A lone cysteine sits where a helix gives way to a loop on the target, a LexA repressor DNA-binding domain-containing protein from Achromobacter. The binder is a nanobody, numbered sequentially along its chain. Every structure and binding effect here is computed, not measured.

Target sequence: MAHAAQHQAPAAAPKRSTLPLTRRQHEILAFIEMSIKLCGIPPSRVEIAEAFGFRSPNAAEDHLKALHRKGAIDLVPGIARGIRLPSPPSPMWKQP

Starting binder: EVQLVESGGGLVQTGGSLRLSCTASGSLSGLLRGGWYRQVPGTQYELVAGITSSGTTKYEDSVKGRFTISRDNAKNTLYLQMNSLKPEDTGMYYCAGYFRGSGRFSWGQGTQVTVSS

In silico complex, binder last:
């Protein structure tokens, strides 16, 4: 289970994939990765909704929860812009 | 698709100031993320300052208190005010931005900043 984490890692991270992602999920993940790596600021739900034409930040939140369930991101409850890229998994199999 | 053009670089003495400008070919109101990056030849790009559409900013530790990123949507321009310049600030400065619907970050061509001792 993802826990609260304080470190954001803007440095280059290895490619991560724990479960198969849909095309839309890959697009959202790429936006998150580039926002962190190249701008140093994780995107807000509003920014994700604007980038992808979602009707509301709640739709962006649903996508983030789906990415989190698939192990592509960590979510930090109660932290503004609390999206973080997970560390590479230790074994060959991916953590859920 | 959106072109970004930097200007304002130059040669300046230690302790001096420069203001970099980055003008967008399209409306800056569509900018979701923007930033200034620098590169000393032979090194990686490093984030200098970033700004979001809501105005949230982030600065690299070595420039905090000396540099200020800002945006002026009426002029379609992103600015970097650089004060108290040091020789280690020397490098090629690039503007980058992610615009609504673009699918990628746009980069400018860069403007050289040289700080002499």

Replaced residues are always the binder's, and the partners they touch are the target's. The starting binder is our first working design, and its position on the target is uncertain.

The first design changes Gly50 to Trp in CDR2, where the glycine has no known partner. Were the binder to take on this replacement, the predicted result would be a loss of binding. The pose stays unresolved, so contacts cannot say why.

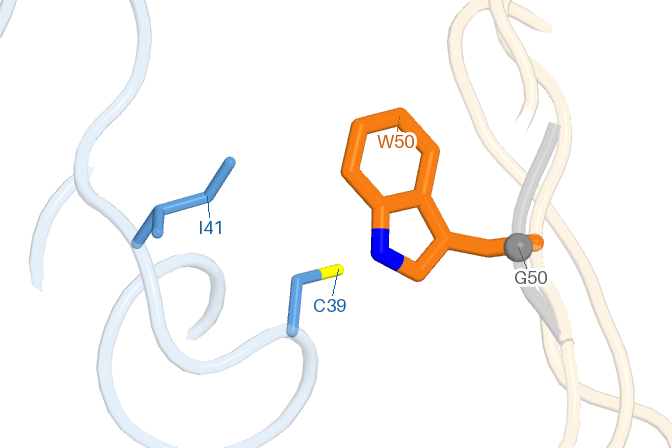
Gly50 to Trp near target Cys39 and Ile41, with the old side chain gray, the new one orange and target residues blue. Dashes in these pictures mark polar contacts in a single prediction; the text goes by what most predictions agree on, which may be fewer bonds.

Next comes Ser54 to Trp, at another CDR2 position without established contacts. In this model, the binder appears no better or worse at binding. The large aromatic ring does not settle its placement.

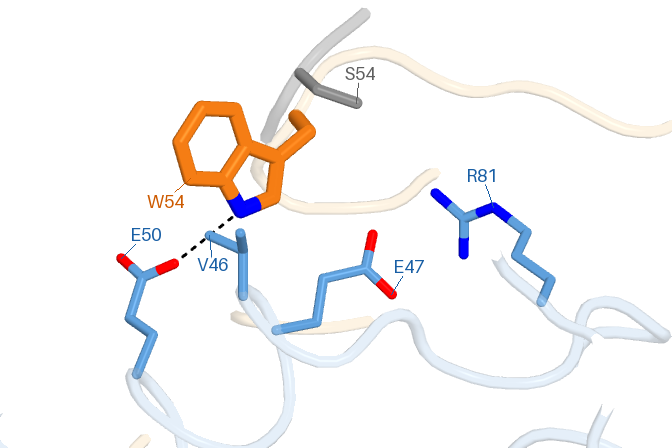
Ser54 to Trp, with target Val46, Glu47, Glu50 and Arg81.

One design combines Gly34 to Arg in CDR1, Gly50 to Ala, and Phe105 to Tyr in CDR3, all with unknown partners. Here is the call: predicted binding is flat. No reliable pose emerges, and opposing effects could be cancelling.

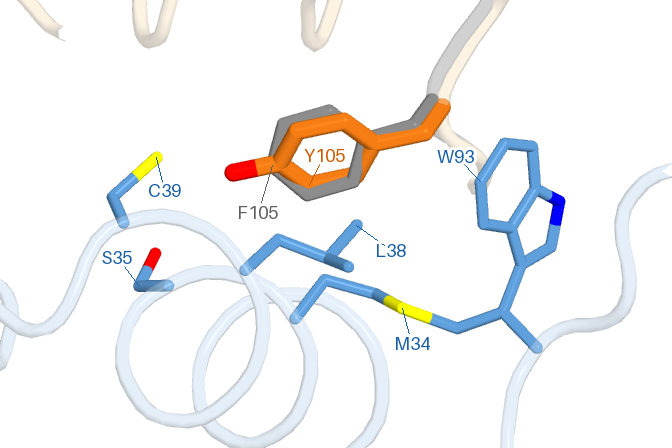
Phe105 to Tyr, with target Met34, Leu38, Cys39 and Trp93.

Within CDR2, still unplaced, take Gly50 to Leu, Ser53 to Pro and Thr56 to Trp. This variant shows reduced predicted binding. It adds bulk and stiffens the backbone, but there are no trustworthy contacts to tell whether either matters.

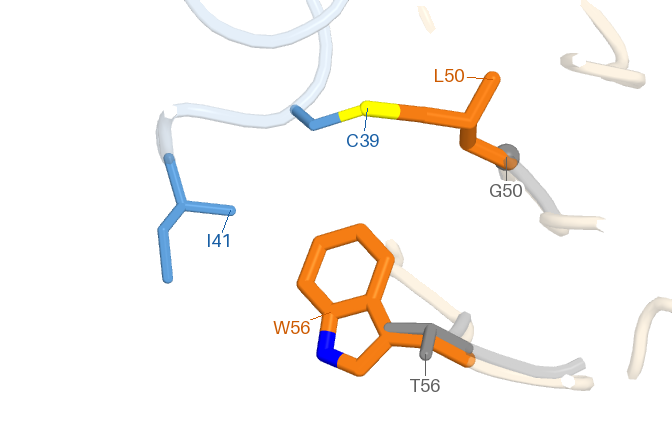
Thr56 to Trp and Gly50 to Leu, with target Cys39 and Ile41.

Arg33 to Lys in CDR1 comes with Arg100 to Lys and Phe105 to Trp in CDR3, again without known contacts. The expected effect on affinity is detrimental. Charge and aromatic character are conserved, and the uncertain structure offers no explanation.

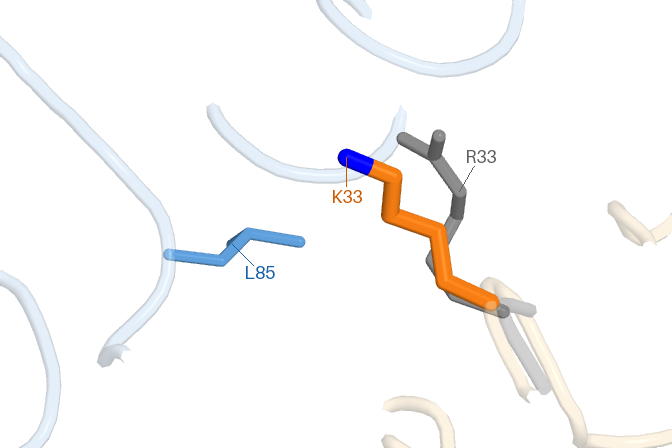
Arg33 to Lys, with target Leu85.

Now consider Arg33 to Val, Gly50 to Phe and Ser53 to Arg, whose original partners are likewise unknown. Introducing them decreases predicted affinity. The binder remains unplaced, and no single replacement can be blamed.

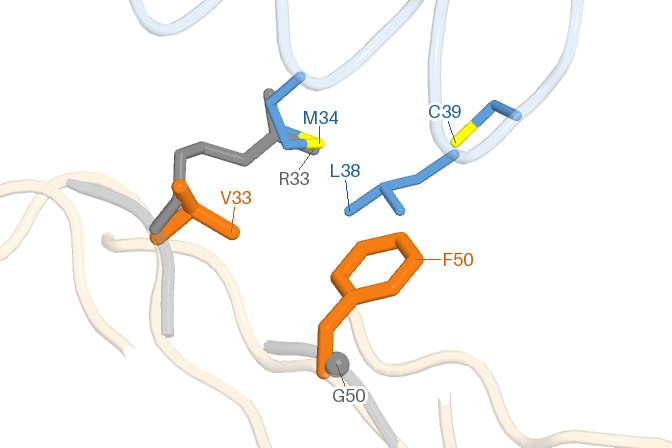
Arg33 to Val and Gly50 to Phe, with target Met34, Leu38 and Cys39.

Another design makes Gly50 to Arg, Thr52 to Val and Ser53 to Pro, with no defined contacts to start from. Were the binder to adopt these, the modelled result would be weaker binding. The pose is still doubtful, though every design so far with a large residue at position 50 fares worse, which suggests limited room there.

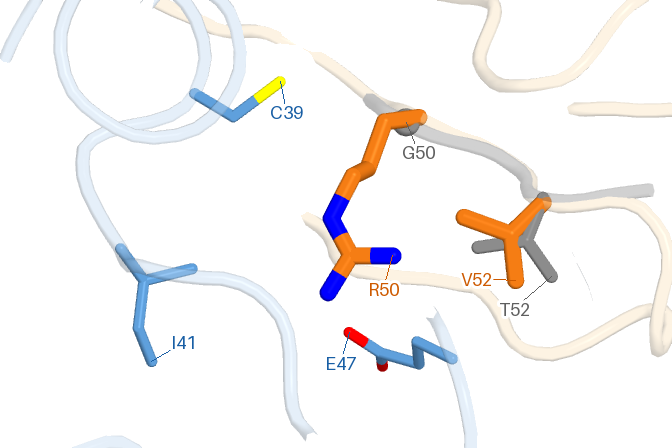
Gly50 to Arg and Thr52 to Val, with target Cys39, Ile41 and Glu47.

Arg33 to Ala is joined by Ser53 to Asn and Ser54 to Thr, none of them with an established partner. In this model, the binder appears far better at binding, and this becomes the working design. A defined pose emerges: Ala33 lies lightly against Met34, Ser35, Leu38 and Cys39. Asn53 and Thr54 both rest on Glu47, the asparagine hydrogen-bonding to its backbone and the threonine also forming a hydrogen bond with it. A small residue at 33 may let the target helix approach while the polar pair anchors CDR2, but their contributions cannot be separated.

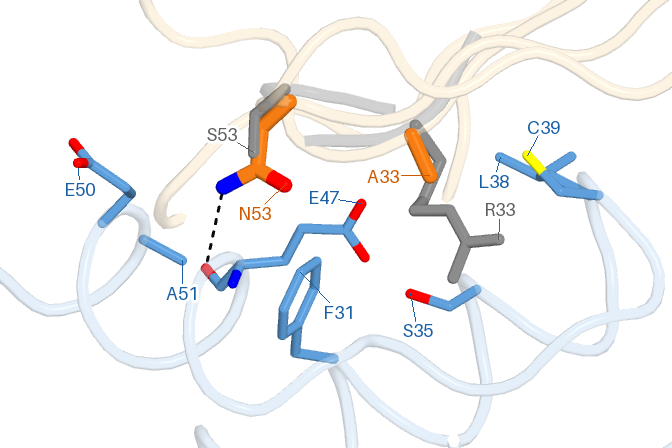
Arg33 to Ala and Ser53 to Asn, with target Phe31, Ser35, Leu38, Cys39 and Glu47.

Tyr98 to Val alters a CDR3 residue that lies against Phe31 and Met34. The call is that predicted binding is sharply down. Valine keeps Phe31 but loses Met34, and the pose shifts. Binder Tyr37 loses its hydrogen bond to the Leu38 backbone, and binder Thr52 leaves Glu47. The ring probably braces the binder by spanning two hydrophobic side chains, which valine is too short to do.

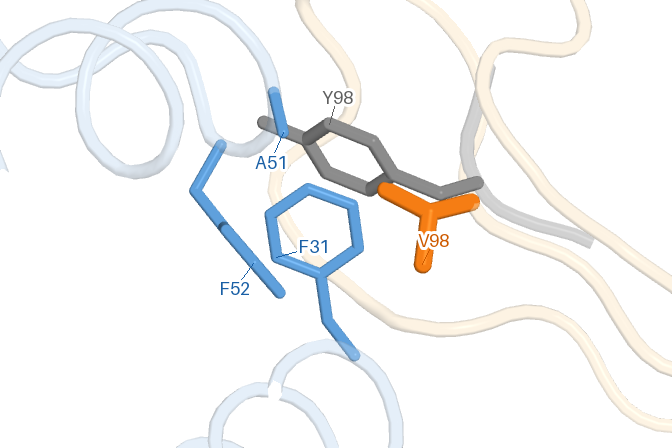
Tyr98 to Val, with target Phe31, Ala51 and Phe52.

Take Gly34 to Ser, Gly50 to Leu and Thr56 to Lys. Both glycines graze Cys39, Gly34 also brushes Leu38, and Thr56 hydrogen-bonds to Arg81. The variant shows greatly reduced predicted binding. In a different pose, Ser34 just reaches Met34, Leu50 skims Met34 and Leu38, and Lys56 finds no lasting partner. Crowding at the glycines or repulsion between lysine and target Arg81 could be responsible.

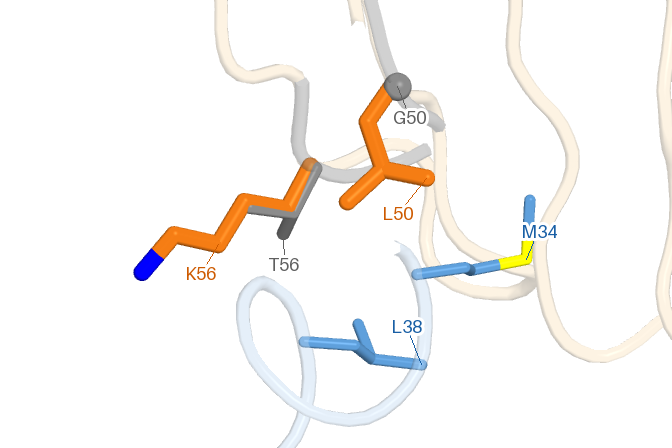
Gly50 to Leu and Thr56 to Lys, with target Met34 and Leu38.

Leu32 to Asn, Gly34 to Pro and Tyr98 to His involve the CDR1 leucine resting on Phe31 and Ala51, the glycine beside Leu38 and Cys39, and the tyrosine over Phe31 and Met34. The computed effect on affinity is detrimental. The binder sits differently: His98 retains both partners, but Asn32 only brushes Met34 and Cys39, and Pro34 only Leu38. Losing leucine's hydrophobic contact is a plausible cause, as is proline's constraint on the loop.

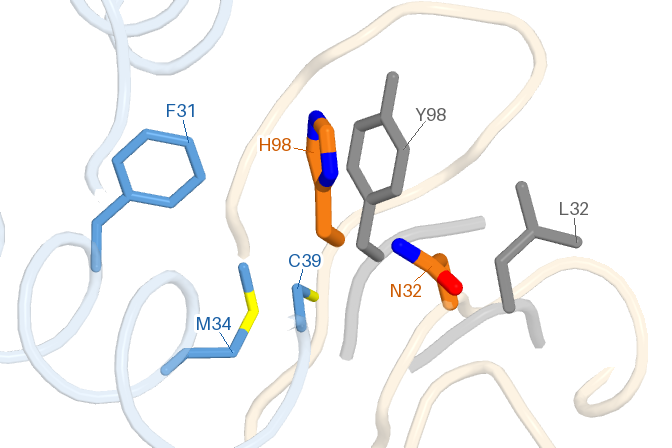
Tyr98 to His and Leu32 to Asn, with target Phe31, Met34 and Cys39.

Lys58 to Arg concerns a CDR2 residue in slight contact with Cys39, Gly40 and Ile41. Introducing it increases predicted affinity, and it joins the working design. Arg58 hydrogen-bonds to the Cys39 backbone, and binder Tyr37 gains contact with Trp93, although binder Thr56 loses its bond to Arg81. Since the charge is unchanged, arginine's reach and extra hydrogen-bond donors likely matter: carbonyls at the end of a helix often lack partners.

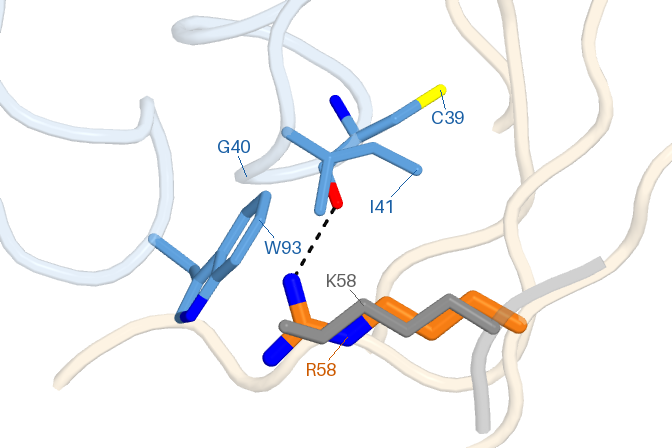
Lys58 to Arg, with target Cys39, Gly40, Ile41 and Trp93.

Phe105 to Pro removes a ring nestled against Met34, Lys37, Leu38 and Met92. Were the binder to take this on, essentially no change in binding would be expected, so the phenylalanine stays. Proline keeps only Met34. Binder Ala33 and Leu47 settle onto Leu38, while binder Leu47 leaves Trp93. Binder Tyr37 leaves Met92 and moves its hydrogen bond to the Lys37 backbone. These gains may offset the losses.

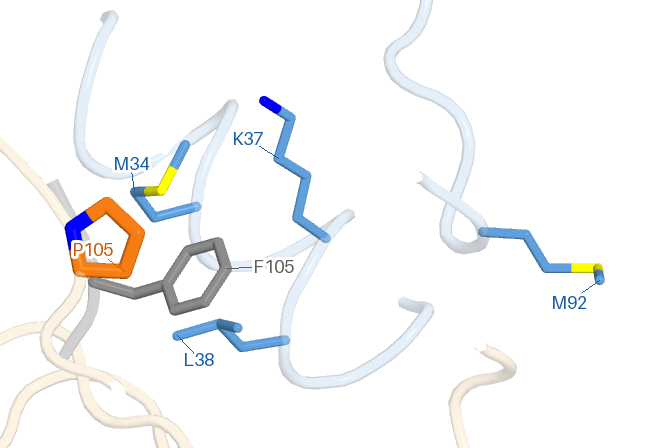
Phe105 to Pro, with target Met34, Lys37, Leu38 and Met92.

Consider Ile51 to Phe, Thr52 to Trp and Asn53 to Ser. The isoleucine grazes Cys39, while the other two touch and hydrogen-bond to Glu47. In this model, the binder appears better at binding, and all three enter the working design. Trp52 contacts Phe31, Ser35, Cys39, Ile41, Pro43, Glu47 and Arg81, and hydrogen-bonds to Ser35. Phe51 still only grazes Cys39, and Ser53 skims Glu50 and Ala51. Binder Thr56 takes over from Thr54 in bonding to Glu47, Thr54 meets Glu50, and Arg58 leans on Ile41. Tryptophan's broad ring and polar NH seem well matched to this partly hydrophobic hollow, though it is not tested alone.

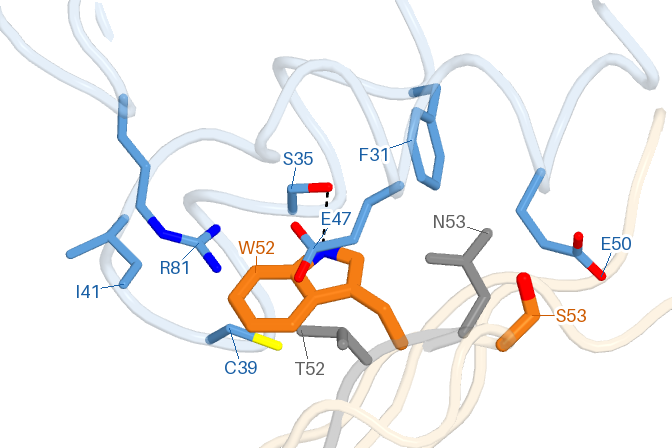
Thr52 to Trp and Asn53 to Ser, with target Phe31, Ser35, Cys39, Ile41, Glu47 and Arg81.

Gly50 to Val, Trp52 to Tyr and Thr56 to Phe alter the glycine beside Cys39, the tryptophan in that hollow and the threonine bonded to Glu47. The call: modelled binding is far down. The pose shifts, and Val50 meets Leu38. Tyr52 keeps Phe31 and the Ser35 bond but trades its other partners for Met34 and Leu38. Phe56 covers Phe31, Glu47, Glu50 and Ala51 without a hydrogen bond. Binder Leu32 loses Phe31 and Ala51, and binder Leu47 loses Trp93. The new hydrophobic contacts apparently cannot make up for the displaced ones.

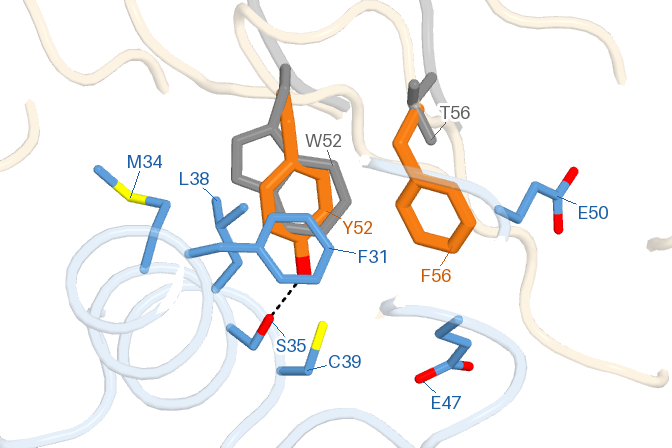
Trp52 to Tyr and Thr56 to Phe, with target Phe31, Met34, Ser35, Leu38 and Glu47.

Gly103 to Glu changes a CDR3 residue that just brushes Met34. The variant shows about the same predicted binding and is not kept. Glutamate makes the same faint contact, so its charge probably faces solvent.

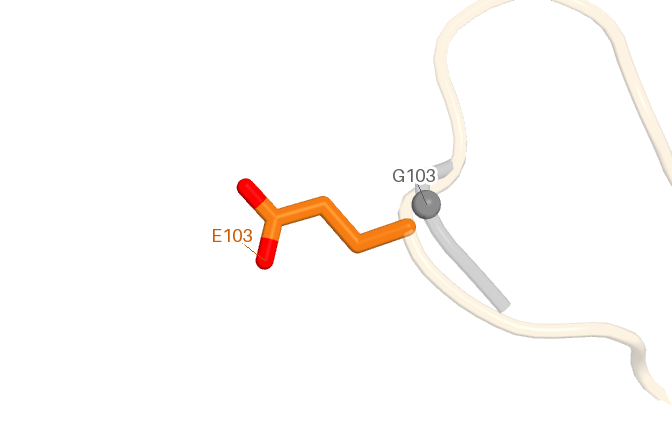
Gly103 to Glu, with no target residue close enough to draw.

The best design overall carries Arg33 to Ala, Ile51 to Phe, Thr52 to Trp, Ser54 to Thr and Lys58 to Arg, with position 53 back to serine. It is predicted to bind far better than the starting binder, through a confidently modelled interface.

Final binder: EVQLVESGGGLVQTGGSLRLSCTASGSLSGLLAGGWYRQVPGTQYELVAGFWSTGTTRYEDSVKGRFTISRDNAKNTLYLQMNSLKPEDTGMYYCAGYFRGSGRFSWGQGTQVTVSS

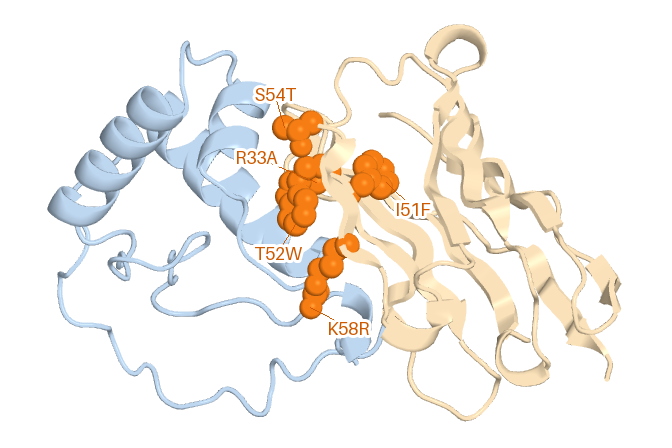
The final complex, with the target pale blue, the binder pale orange and side chains that differ from the start as orange spheres.

What does this target want? The predictions favor a binder with a broad aromatic at 52 that can also bond to target Ser35, a ring at 98 across target Phe31 and Met34, and a hydrophobic residue at 32. They favor arginine at 58 for the target Cys39 backbone, and small polar residues at 54 and 56 beside target Glu47. Alanine at 33 accompanies the largest gain. The binder's framework residues Tyr37, Tyr45, Leu47 and Trp107 cover the target's Leu38, Met92 and Trp93 patch, and binder Arg100 bonds to the target Ala51 backbone. Binder positions 103 and 105 appear more forgiving. The predictions argue against valine at 98 and anything larger than alanine at 50. With less certainty, since these come only in combinations, they also argue against a polar residue at 32 and a long or bulky one at 56.